Target, a HigA family addiction module antitoxin from Hyphomicrobiales: MRTVTHPGKMLKYEFLDELGISARELARSMNVPPNRVTTLLNGTRGMTADTAIRLEKVLGVSAEFWMRLQDAHDLSRAQNENDYTGLARRKELECA

Starting binder, a nanobody, numbered sequentially along its chain: QVQLQESGGGLVAAGGSLRLSCAASGNVSSIFAIGWYRQAPGKERELVASIRITGRIDYADSVKGRFTISRDNAKNTVYLAMASLKPEDTAVYYCAAALNYDVRDGRLYAEDYDYWGQGTQVTVSS

Modelled complex:
């Protein structure tokens, strides 16, 4: 299974690089410390709800869109990095 | 959970025009990009045009200058205005929606589109 792209990379390539906006300029617009943006862009910080809401206000892309990308990234990464095949459905929840 | 419905296909004489519509419903706020693809008999499906949530538009070289993609956010509808139509434009045209973004080389591939419409036939007579 392919790991879905981290939302910070979408932010970097689709917005910052295309518009010529620096991470520092974006952080200023979002009223957050620059490190919060730079760590998001390099994928070491996850998209949080607070960040997603600020991005919606500043860039016009819904907070729900950002959070969905984070969920897709996290789920795909977990499935690629771990083995869950040894887990069994609880008998109380078995399908007929 | 996105449904796509194409419309506007039909028969048109060479040099003519058509406008295709792709109406999106369901969880439309989750869409990253809408693409128009086409498939002629015996050929592989090919990208015609795409529009991303950012407004970025990409066209296939074969349709540049003749086709225009546009978006009406109030109606959740993407349009493909096709002008100066040629017989080689004859194909089934599909609308597709991508919810994910693969940043590898900056391109969206057909396999990145999660939802597909049923297709609408465009036939250009000589």
């Amino acid at each position: 299974m392919r790991t879905v792209t981290h939302p910070g990379k979408m932010l970097k390539y689709e917005f910052l690089d295309e518009l010529g906006i620096s991470a520092r300029e974006l952080a200023r617009s979002m009223n957050v410390p620059p490190n919060r943006v730079t760590t998001l862009l390099n994928g070491t910080r996850g998209m949080t709800a607070d960040t997603a809401i600020r991005l919606e206000k500043v860039l016009g892309v819904s907070a729900e869109f950002w959070m969905r990308l984070q969920d897709a990234h996290d789920l795909s990464r977990a499935q690629n990095e771990n083995d869950y095949t040894g887990l069994a459905r609880r008998k109380e929840l078995e399908c007929a | 959970q996105v449904q796509l419905q194409e419309s506007g296909g039909g028969l048109v004489a060479a040099g003519g025009s058509l406008r295709l519509s792709c109406a999106a419903s369901g969880n439309v706020s989750s869409i990253f990009a809408i693409g128009w693809y086409r498939q002629a008999p015996g050929k592989e499906r090919e990208l015609v045009a795409s529009i991303r949530i950012t407004g970025r538009i990409d066209y296939a070289d074969s349709v540049k200058g003749r086709f225009t993609i546009s978006r009406d956010n109030a109606k959740n509808t993407v349009y493909l205005a096709m002008a100066s139509l040629k017989p080689e434009d004859t194909a089934v045209y599909y609308c597709a929606a991508a919810l994910n973004y693969d940043v590898r080389d900056g391109r969206l591939y057909a396999e990145d589109y999660d939802y597909w419409g049923q297709g609408t036939q465009v036939t250009v007579s000589s």

The site combines a helical surface of the target, including Met10, Tyr13, Glu14, Phe15, Phe65 and Arg68, with loops carrying Arg2 to Thr5, Val61 and Ser62. At the start, the binder's CDR1 and CDR2 rest mainly on the helices, while CDR3 runs from the target's Arg68 to its N-terminal loop. All structures here are computed models, and every binding outcome is a prediction drawn from them rather than a measurement.

## Design 1

Q: How does the starting binder respond to Ser30Leu + Leu99Thr + Val103Tyr, in CDR1 and CDR3?

A: The combination is predicted to improve binding greatly, and it becomes the current lead. Tyr103 keeps the backbone hydrogen bond to target Thr5 and packs against Thr5, Tyr13 and Glu14, exchanging valine's Lys9 contact for Glu14. Thr99 retains the backbone bond to target Arg68 without leucine's packing, while Leu30 leaves Arg68 for Glu64. Elsewhere, binder Phe32 and Ile53 gain contact with target Phe15. The broad tyrosine ring may suit its surface better than valine, but no single mutation can be credited.

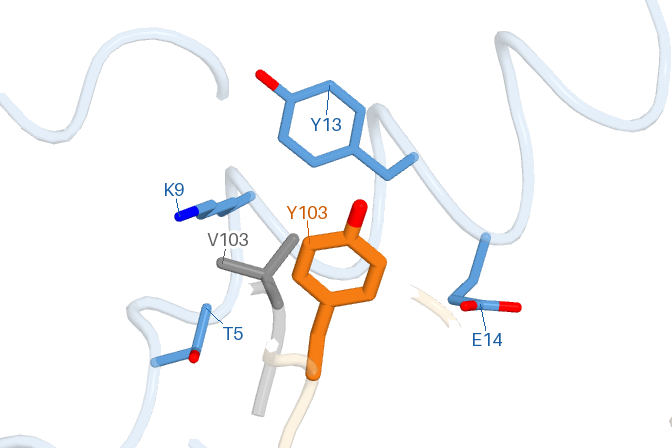
Val103Tyr beside target Thr5, Lys9, Tyr13 and Glu14, with the old side chain gray, the new one orange and target residues blue. In every panel, a dashed line is a polar contact in that particular model; some don't hold up in repeat predictions, and the text doesn't count them.

## Design 2

Q: What follows from Ile53Glu in CDR2?

A: Predicted binding is severely impaired, so the mutation is dropped. Ile53 packs against target Phe15 and Val61, whereas the glutamate variant cannot be placed reliably on the target. A likely reason is that a carboxylate would give up water on this nonpolar patch without finding a compensating partner.

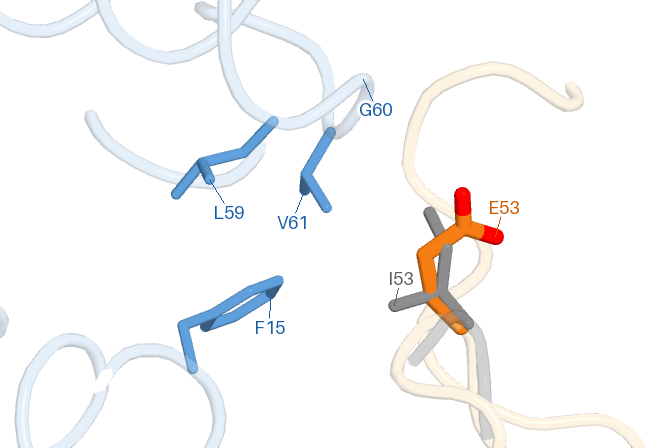
Ile53Glu laid onto the earlier pose, near target Phe15, Leu59, Gly60 and Val61.

## Design 3

Q: Phe32Tyr adds a hydroxyl to a CDR1 ring. What is the effect?

A: It is predicted to impair binding, and the current lead stands. Phe32 touches target Met10, Glu14, Phe15 and Phe65, but tyrosine keeps only Met10 and Phe65. The backbone bond between binder Ser29 and target Ser62 also disappears. The hydroxyl probably makes the ring harder to seat in these largely hydrophobic surroundings.

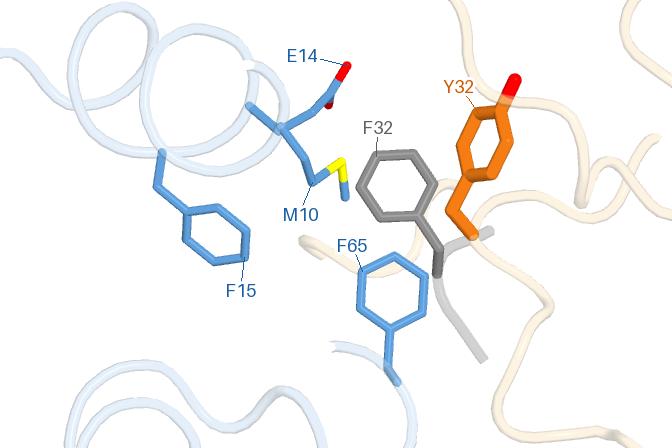
Phe32Tyr among target Met10, Glu14, Phe15 and Phe65.

## Design 4

Q: How does Phe32Ala + Ile53Leu fare?

A: The pair is predicted to impair binding greatly and is set aside. No dependable pose emerges. In the current lead, both residues press on the hydrophobic patch around target Phe15. Alanine removes the ring and leucine moves a branch point, so lost packing is a plausible cause, though their shares cannot be separated here.

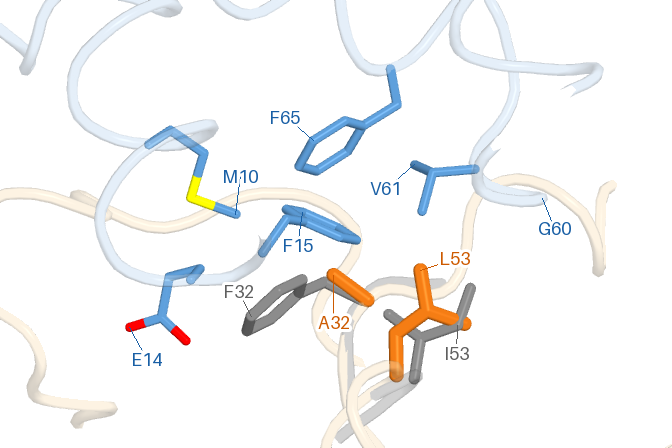
Phe32Ala + Ile53Leu laid onto the earlier pose, near target Met10, Phe15, Val61 and Phe65.

## Design 5

Q: What does Asp102Asn + Tyr103Leu + Asp114Ser do in CDR3?

A: A large impairment of binding is predicted, and none of these mutations is kept. Asp102 forms a salt bridge with target Arg2, packs on Val4 and hydrogen-bonds to Thr5, while neutral asparagine only grazes Arg2 and Thr5. Leu103 still packs against target Thr5 and Tyr13 but loses the backbone bond. Position 114 has no consistent contact in either form. The combined changes seem to loosen the loop's hold on the target's N-terminus.

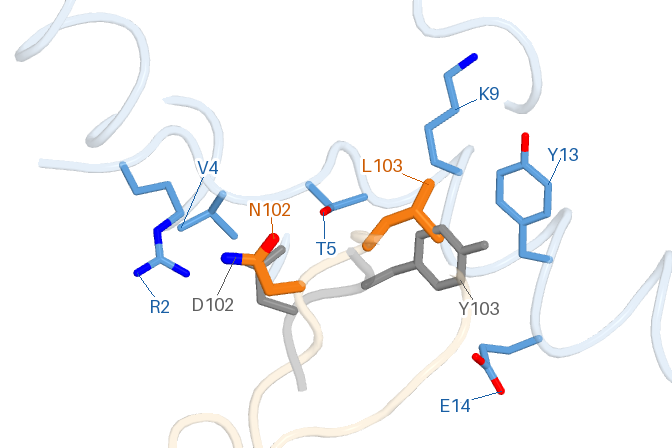
Asp102Asn + Tyr103Leu near target Arg2, Val4, Thr5 and Tyr13.

## Design 6

Q: Ser29Pro + Arg52Tyr + Thr99Tyr alters all three CDRs. What results?

A: The models predict greatly impaired binding, leaving the current lead in place. The variant has no trustworthy pose, so any explanation rests on the old contacts. Proline restricts a backbone that bonds to target Ser62, Tyr52 cannot replace arginine's salt bridge to Glu14, and Tyr99 adds bulk beside Arg68. Any of these could be responsible.

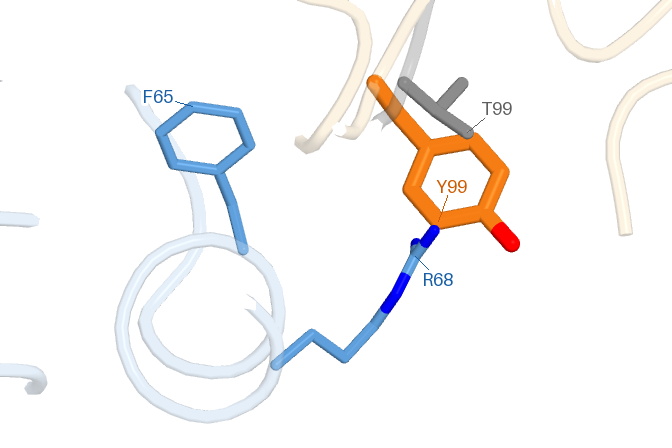
Thr99Tyr laid onto the earlier pose, beside target Phe65 and Arg68.

## Design 7

Q: What happens with Phe32Val + Thr99Trp?

A: This pair is also predicted to impair binding severely and is discarded. Again the complex cannot be modelled with confidence. Valine is hydrophobic but probably too short to span target Met10, Phe15 and Phe65 as Phe32 does. Tryptophan may also crowd the spot where the Thr99 backbone bonds to target Arg68.

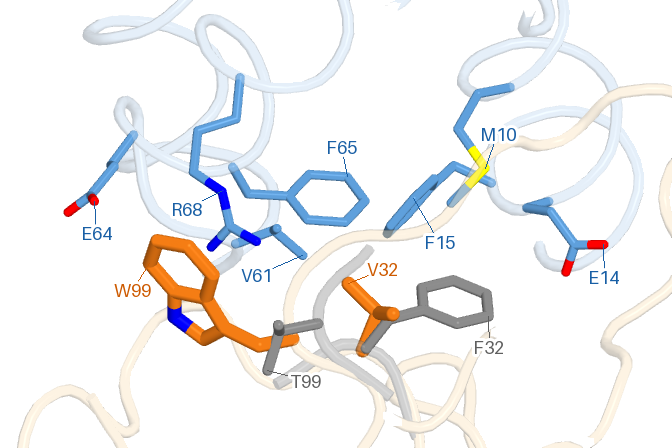
Phe32Val + Thr99Trp laid onto the earlier pose, near target Met10, Phe15, Phe65 and Arg68.

## Design 8

Q: Leu30Ser restores the original CDR1 residue. How does it compare?

A: It is predicted to improve binding, giving a new current lead that carries only Leu99Thr + Val103Tyr. Leucine packs on target Glu64, whereas serine just brushes Ser62 and Phe65. Binder Tyr101 gains a backbone bond to target Arg68, although Phe32 loses Met10 and Asp102 loses its bonds to Thr5. These mixed changes do not clearly explain the gain, but a small polar residue may suit this polar edge. Design 1 apparently advanced despite Leu30.

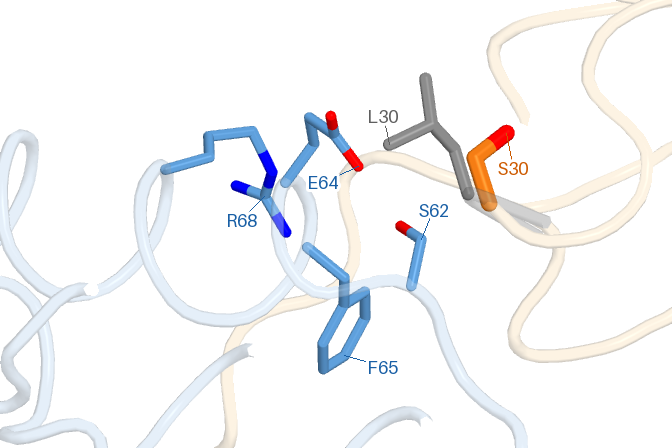
Leu30Ser near target Ser62, Glu64, Phe65 and Arg68.

## Design 9

Q: With Ser30 back in place, what does Phe32Tyr do?

A: Here it is predicted to impair binding greatly, so phenylalanine stays. Tyrosine hydrogen-bonds to target Glu14 and still packs on Glu14 and Phe15, but it loses Phe65. The bond from binder Tyr101 to target Arg68 goes too. In both backgrounds the ring gives up some of its packing, and the new hydrogen bond apparently cannot repay that.

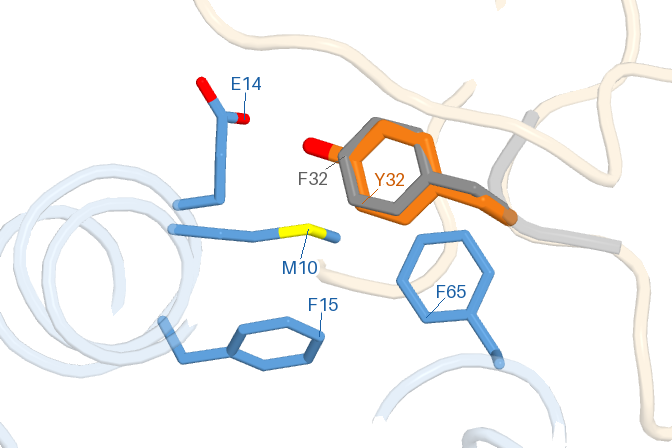
Phe32Tyr among target Met10, Glu14, Phe15 and Phe65.

## Design 10

Q: What is the effect of Ile53Leu on its own?

A: The swap is predicted to impair binding and is not adopted. Leucine touches the same target residues, Phe15 and Val61, while binder Tyr101 loses its backbone bond to target Arg68. The local contacts do not explain the result, though isoleucine's branching may fit more closely. The penalty is milder than in design 4, suggesting that Phe32Ala contributed there.

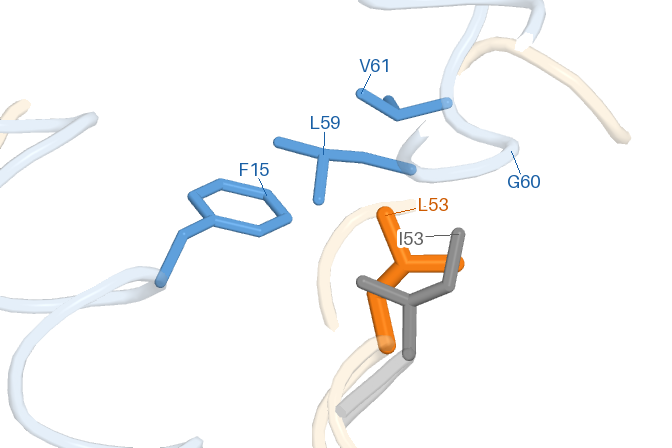
Ile53Leu beside target Phe15, Leu59, Gly60 and Val61.

## Design 11

Q: How does CDR1 respond to Ser29Phe?

A: Impaired binding is predicted, and Ser29 remains. Either residue makes a backbone-to-backbone hydrogen bond with target Ser62, and the ring finds no packing of its own. Binder Tyr101 again loses its bond to target Arg68. The mutation probably adds exposed hydrophobic bulk for no return.

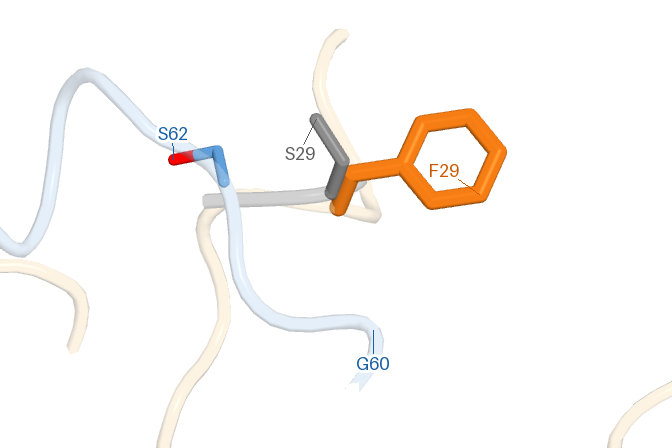
Ser29Phe near target Gly60 and Ser62.

## Design 12

Q: What comes of Asp102Trp + Arg107Tyr in CDR3?

A: Together they are predicted to improve binding, and both join the current lead. Trp102 gives up the salt bridge to target Arg2 and instead packs against Arg2 and Val4, a sensible setting for an indole, which can lie against both arginine and aliphatic groups. Position 107 makes no lasting contact before or after.

The pose also shifts. Binder Ser30 regains its backbone bond and packing with target Arg68, Ser29 loses its bond to Ser62, and Phe32 trades Glu14 and Phe15 for Met10. Tryptophan is the more obvious contributor, but an indirect effect of Tyr107 cannot be excluded.

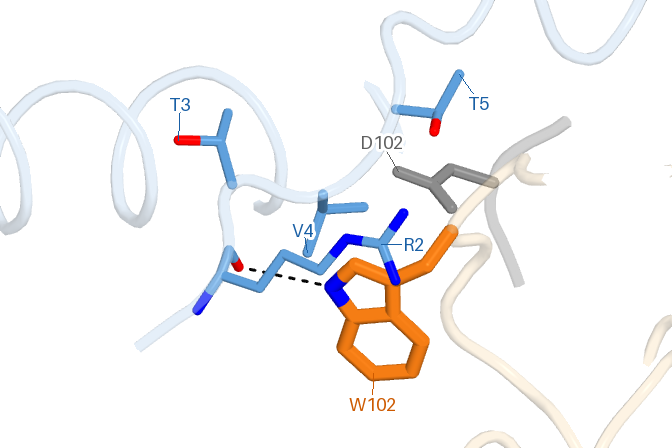
Asp102Trp near target Arg2, Thr3, Val4 and Thr5, with the old binder laid onto the new pose.

## Design 13

Q: How does Thr99Val + Tyr103Gly compare with the current lead?

A: The pair is predicted to impair binding and is left behind. Both positions keep their backbone bonds, to target Arg68 and Thr5 respectively. Glycine, however, has no side chain to pack on Thr5 and Tyr13, and binder Asn100 loses its hydrogen bond to target Arg68. The missing ring is a plausible cause, although removing threonine's hydroxyl may matter too.

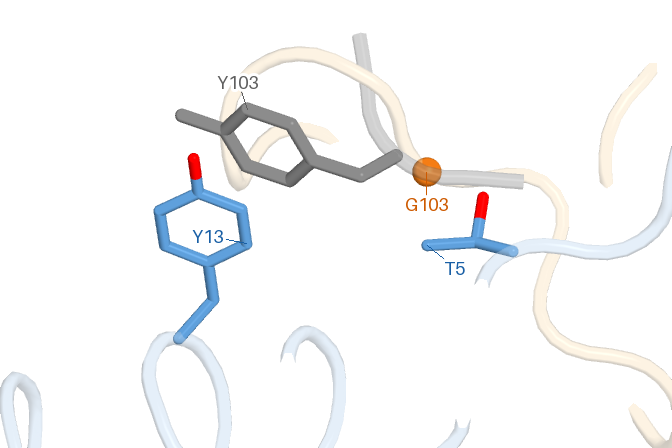
Tyr103Gly beside target Thr5 and Tyr13.

## Design 14

Q: What does Ser30Val + Arg52Lys do?

A: Predicted binding is greatly impaired, so neither is retained. Val30 still packs on target Arg68 but loses the backbone bond. Lys52 preserves the salt bridge to target Glu14, while binder Arg56 loses its packing on Glu18. Valine may suit the polar edge poorly, as leucine seems to, and lysine may not reproduce arginine's geometry. The contacts only partly account for so large a drop.

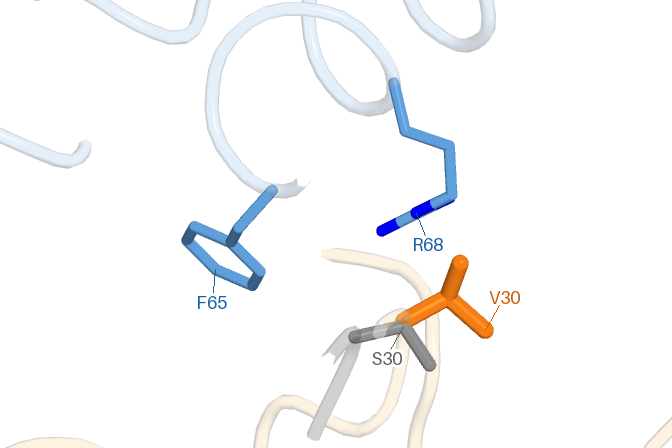
Ser30Val beside target Phe65 and Arg68.

## Design 15

Q: What about Ser30Asn alone?

A: It is predicted to leave binding essentially unchanged, and the current lead keeps serine. Asparagine preserves the backbone bond and packing with target Arg68 and adds a side-chain hydrogen bond to it. That bond may merely replace one with water, which would explain the lack of benefit.

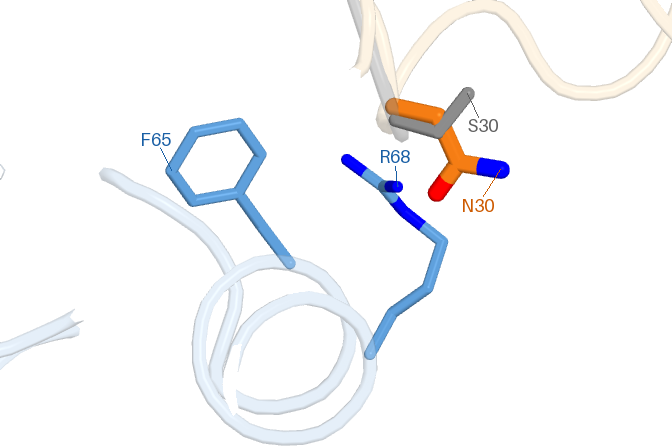
Ser30Asn beside target Phe65 and Arg68.

## Design 16

Q: How does Ser30Asp + Tyr103Leu fare?

A: This combination is predicted to impair binding and is not carried forward. Asp30 keeps serine's contacts and adds a salt bridge to target Arg68. Leu103 keeps tyrosine's backbone bond to target Thr5 and its packing on Thr5 and Tyr13. The contacts therefore do not explain the loss. Leucine may cover the surface less well, or the aspartate may be costly to desolvate.

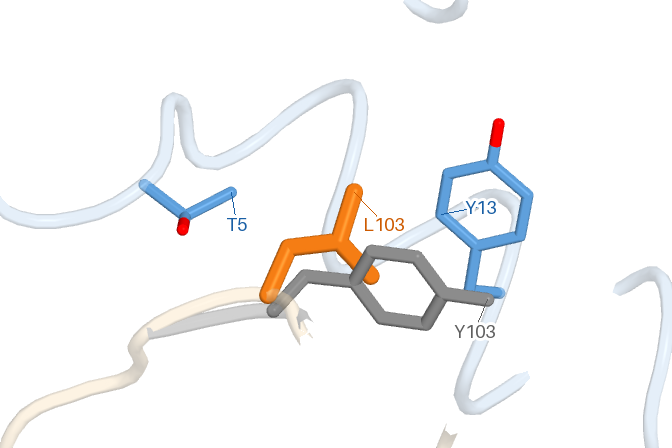
Tyr103Leu beside target Thr5 and Tyr13.

## Design 17

Q: What follows from Ser29Asp + Ser30Asn + Tyr103Pro?

A: The models predict a large impairment of binding, and the current lead holds. Position 29 only skims the target with either residue, and Asn30 repeats the Arg68 contacts that make little difference in design 15. Pro103 packs on target Thr5 and Tyr13 but loses the backbone bond to Thr5, consistent with proline's lack of an amide hydrogen. Binder Ile53 also exchanges target Phe15 for Phe65. Proline is the likeliest cause, though Asp29 is never tested alone.

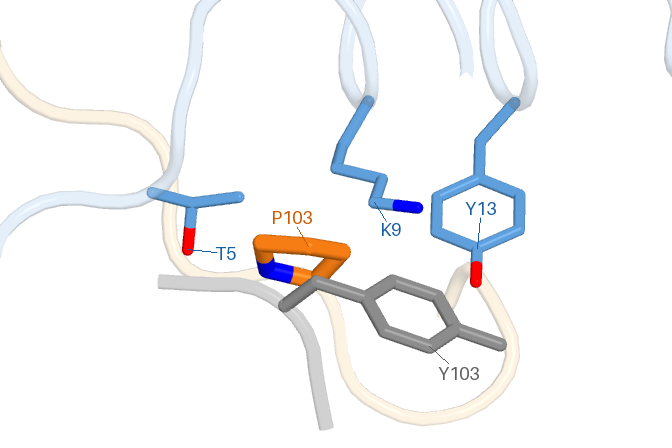
Tyr103Pro near target Thr5, Lys9 and Tyr13.

## What the target favors

The best design overall is design 12, carrying Leu99Thr + Asp102Trp + Val103Tyr + Arg107Tyr: QVQLQESGGGLVAAGGSLRLSCAASGNVSSIFAIGWYRQAPGKERELVASIRITGRIDYADSVKGRFTISRDNAKNTVYLAMASLKPEDTAVYYCAAATNYWYRDGYLYAEDYDYWGQGTQVTVSS

It is predicted to improve binding greatly over the start, with a modelled interface of moderate confidence.

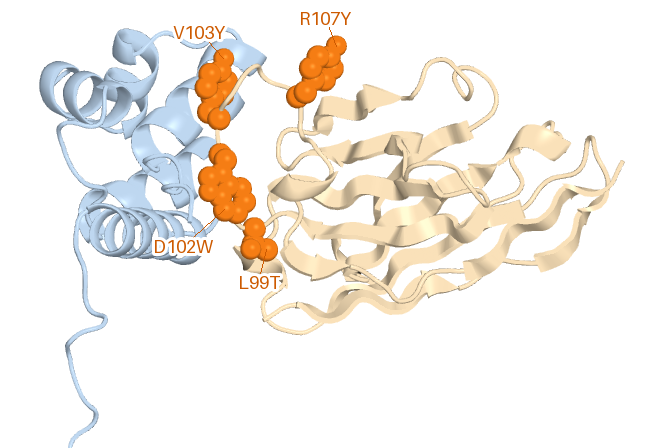
The whole final complex, with the target pale blue, the binder pale orange and side chains that differ from the start as orange spheres.

On the target's hydrophobic patch of Met10, Phe15, Val61 and Phe65, the predictions favor Phe32 and Ile53. Even their close relatives, tyrosine and leucine, fare worse. Beside that patch, binder Arg52 and Arg56 pair with target Glu14 and Glu18, though neither is tested alone.

Along the target's N-terminal loop and first helix, the favored design uses aromatic side chains: Tyr101 against Met10 and Glu14, Trp102 against Arg2 and Val4, and Tyr103 against Thr5 and Tyr13. Backbone bonds from positions 101 and 103 secure target Thr5. Target Arg68 is held by the backbones of binder residues 30 and 99 and by Asn100, with serine or asparagine preferred at 30 and threonine retained at 99.

The predictions argue against a negative charge at 53, a bulky ring at 29 and leucine at 30. With less certainty, because these changes come in combinations, they also discourage small residues at 32, aromatics at 99, and leucine, glycine or proline at 103. Above all, they favor preserving close packing and backbone hydrogen bonds over adding polar contacts.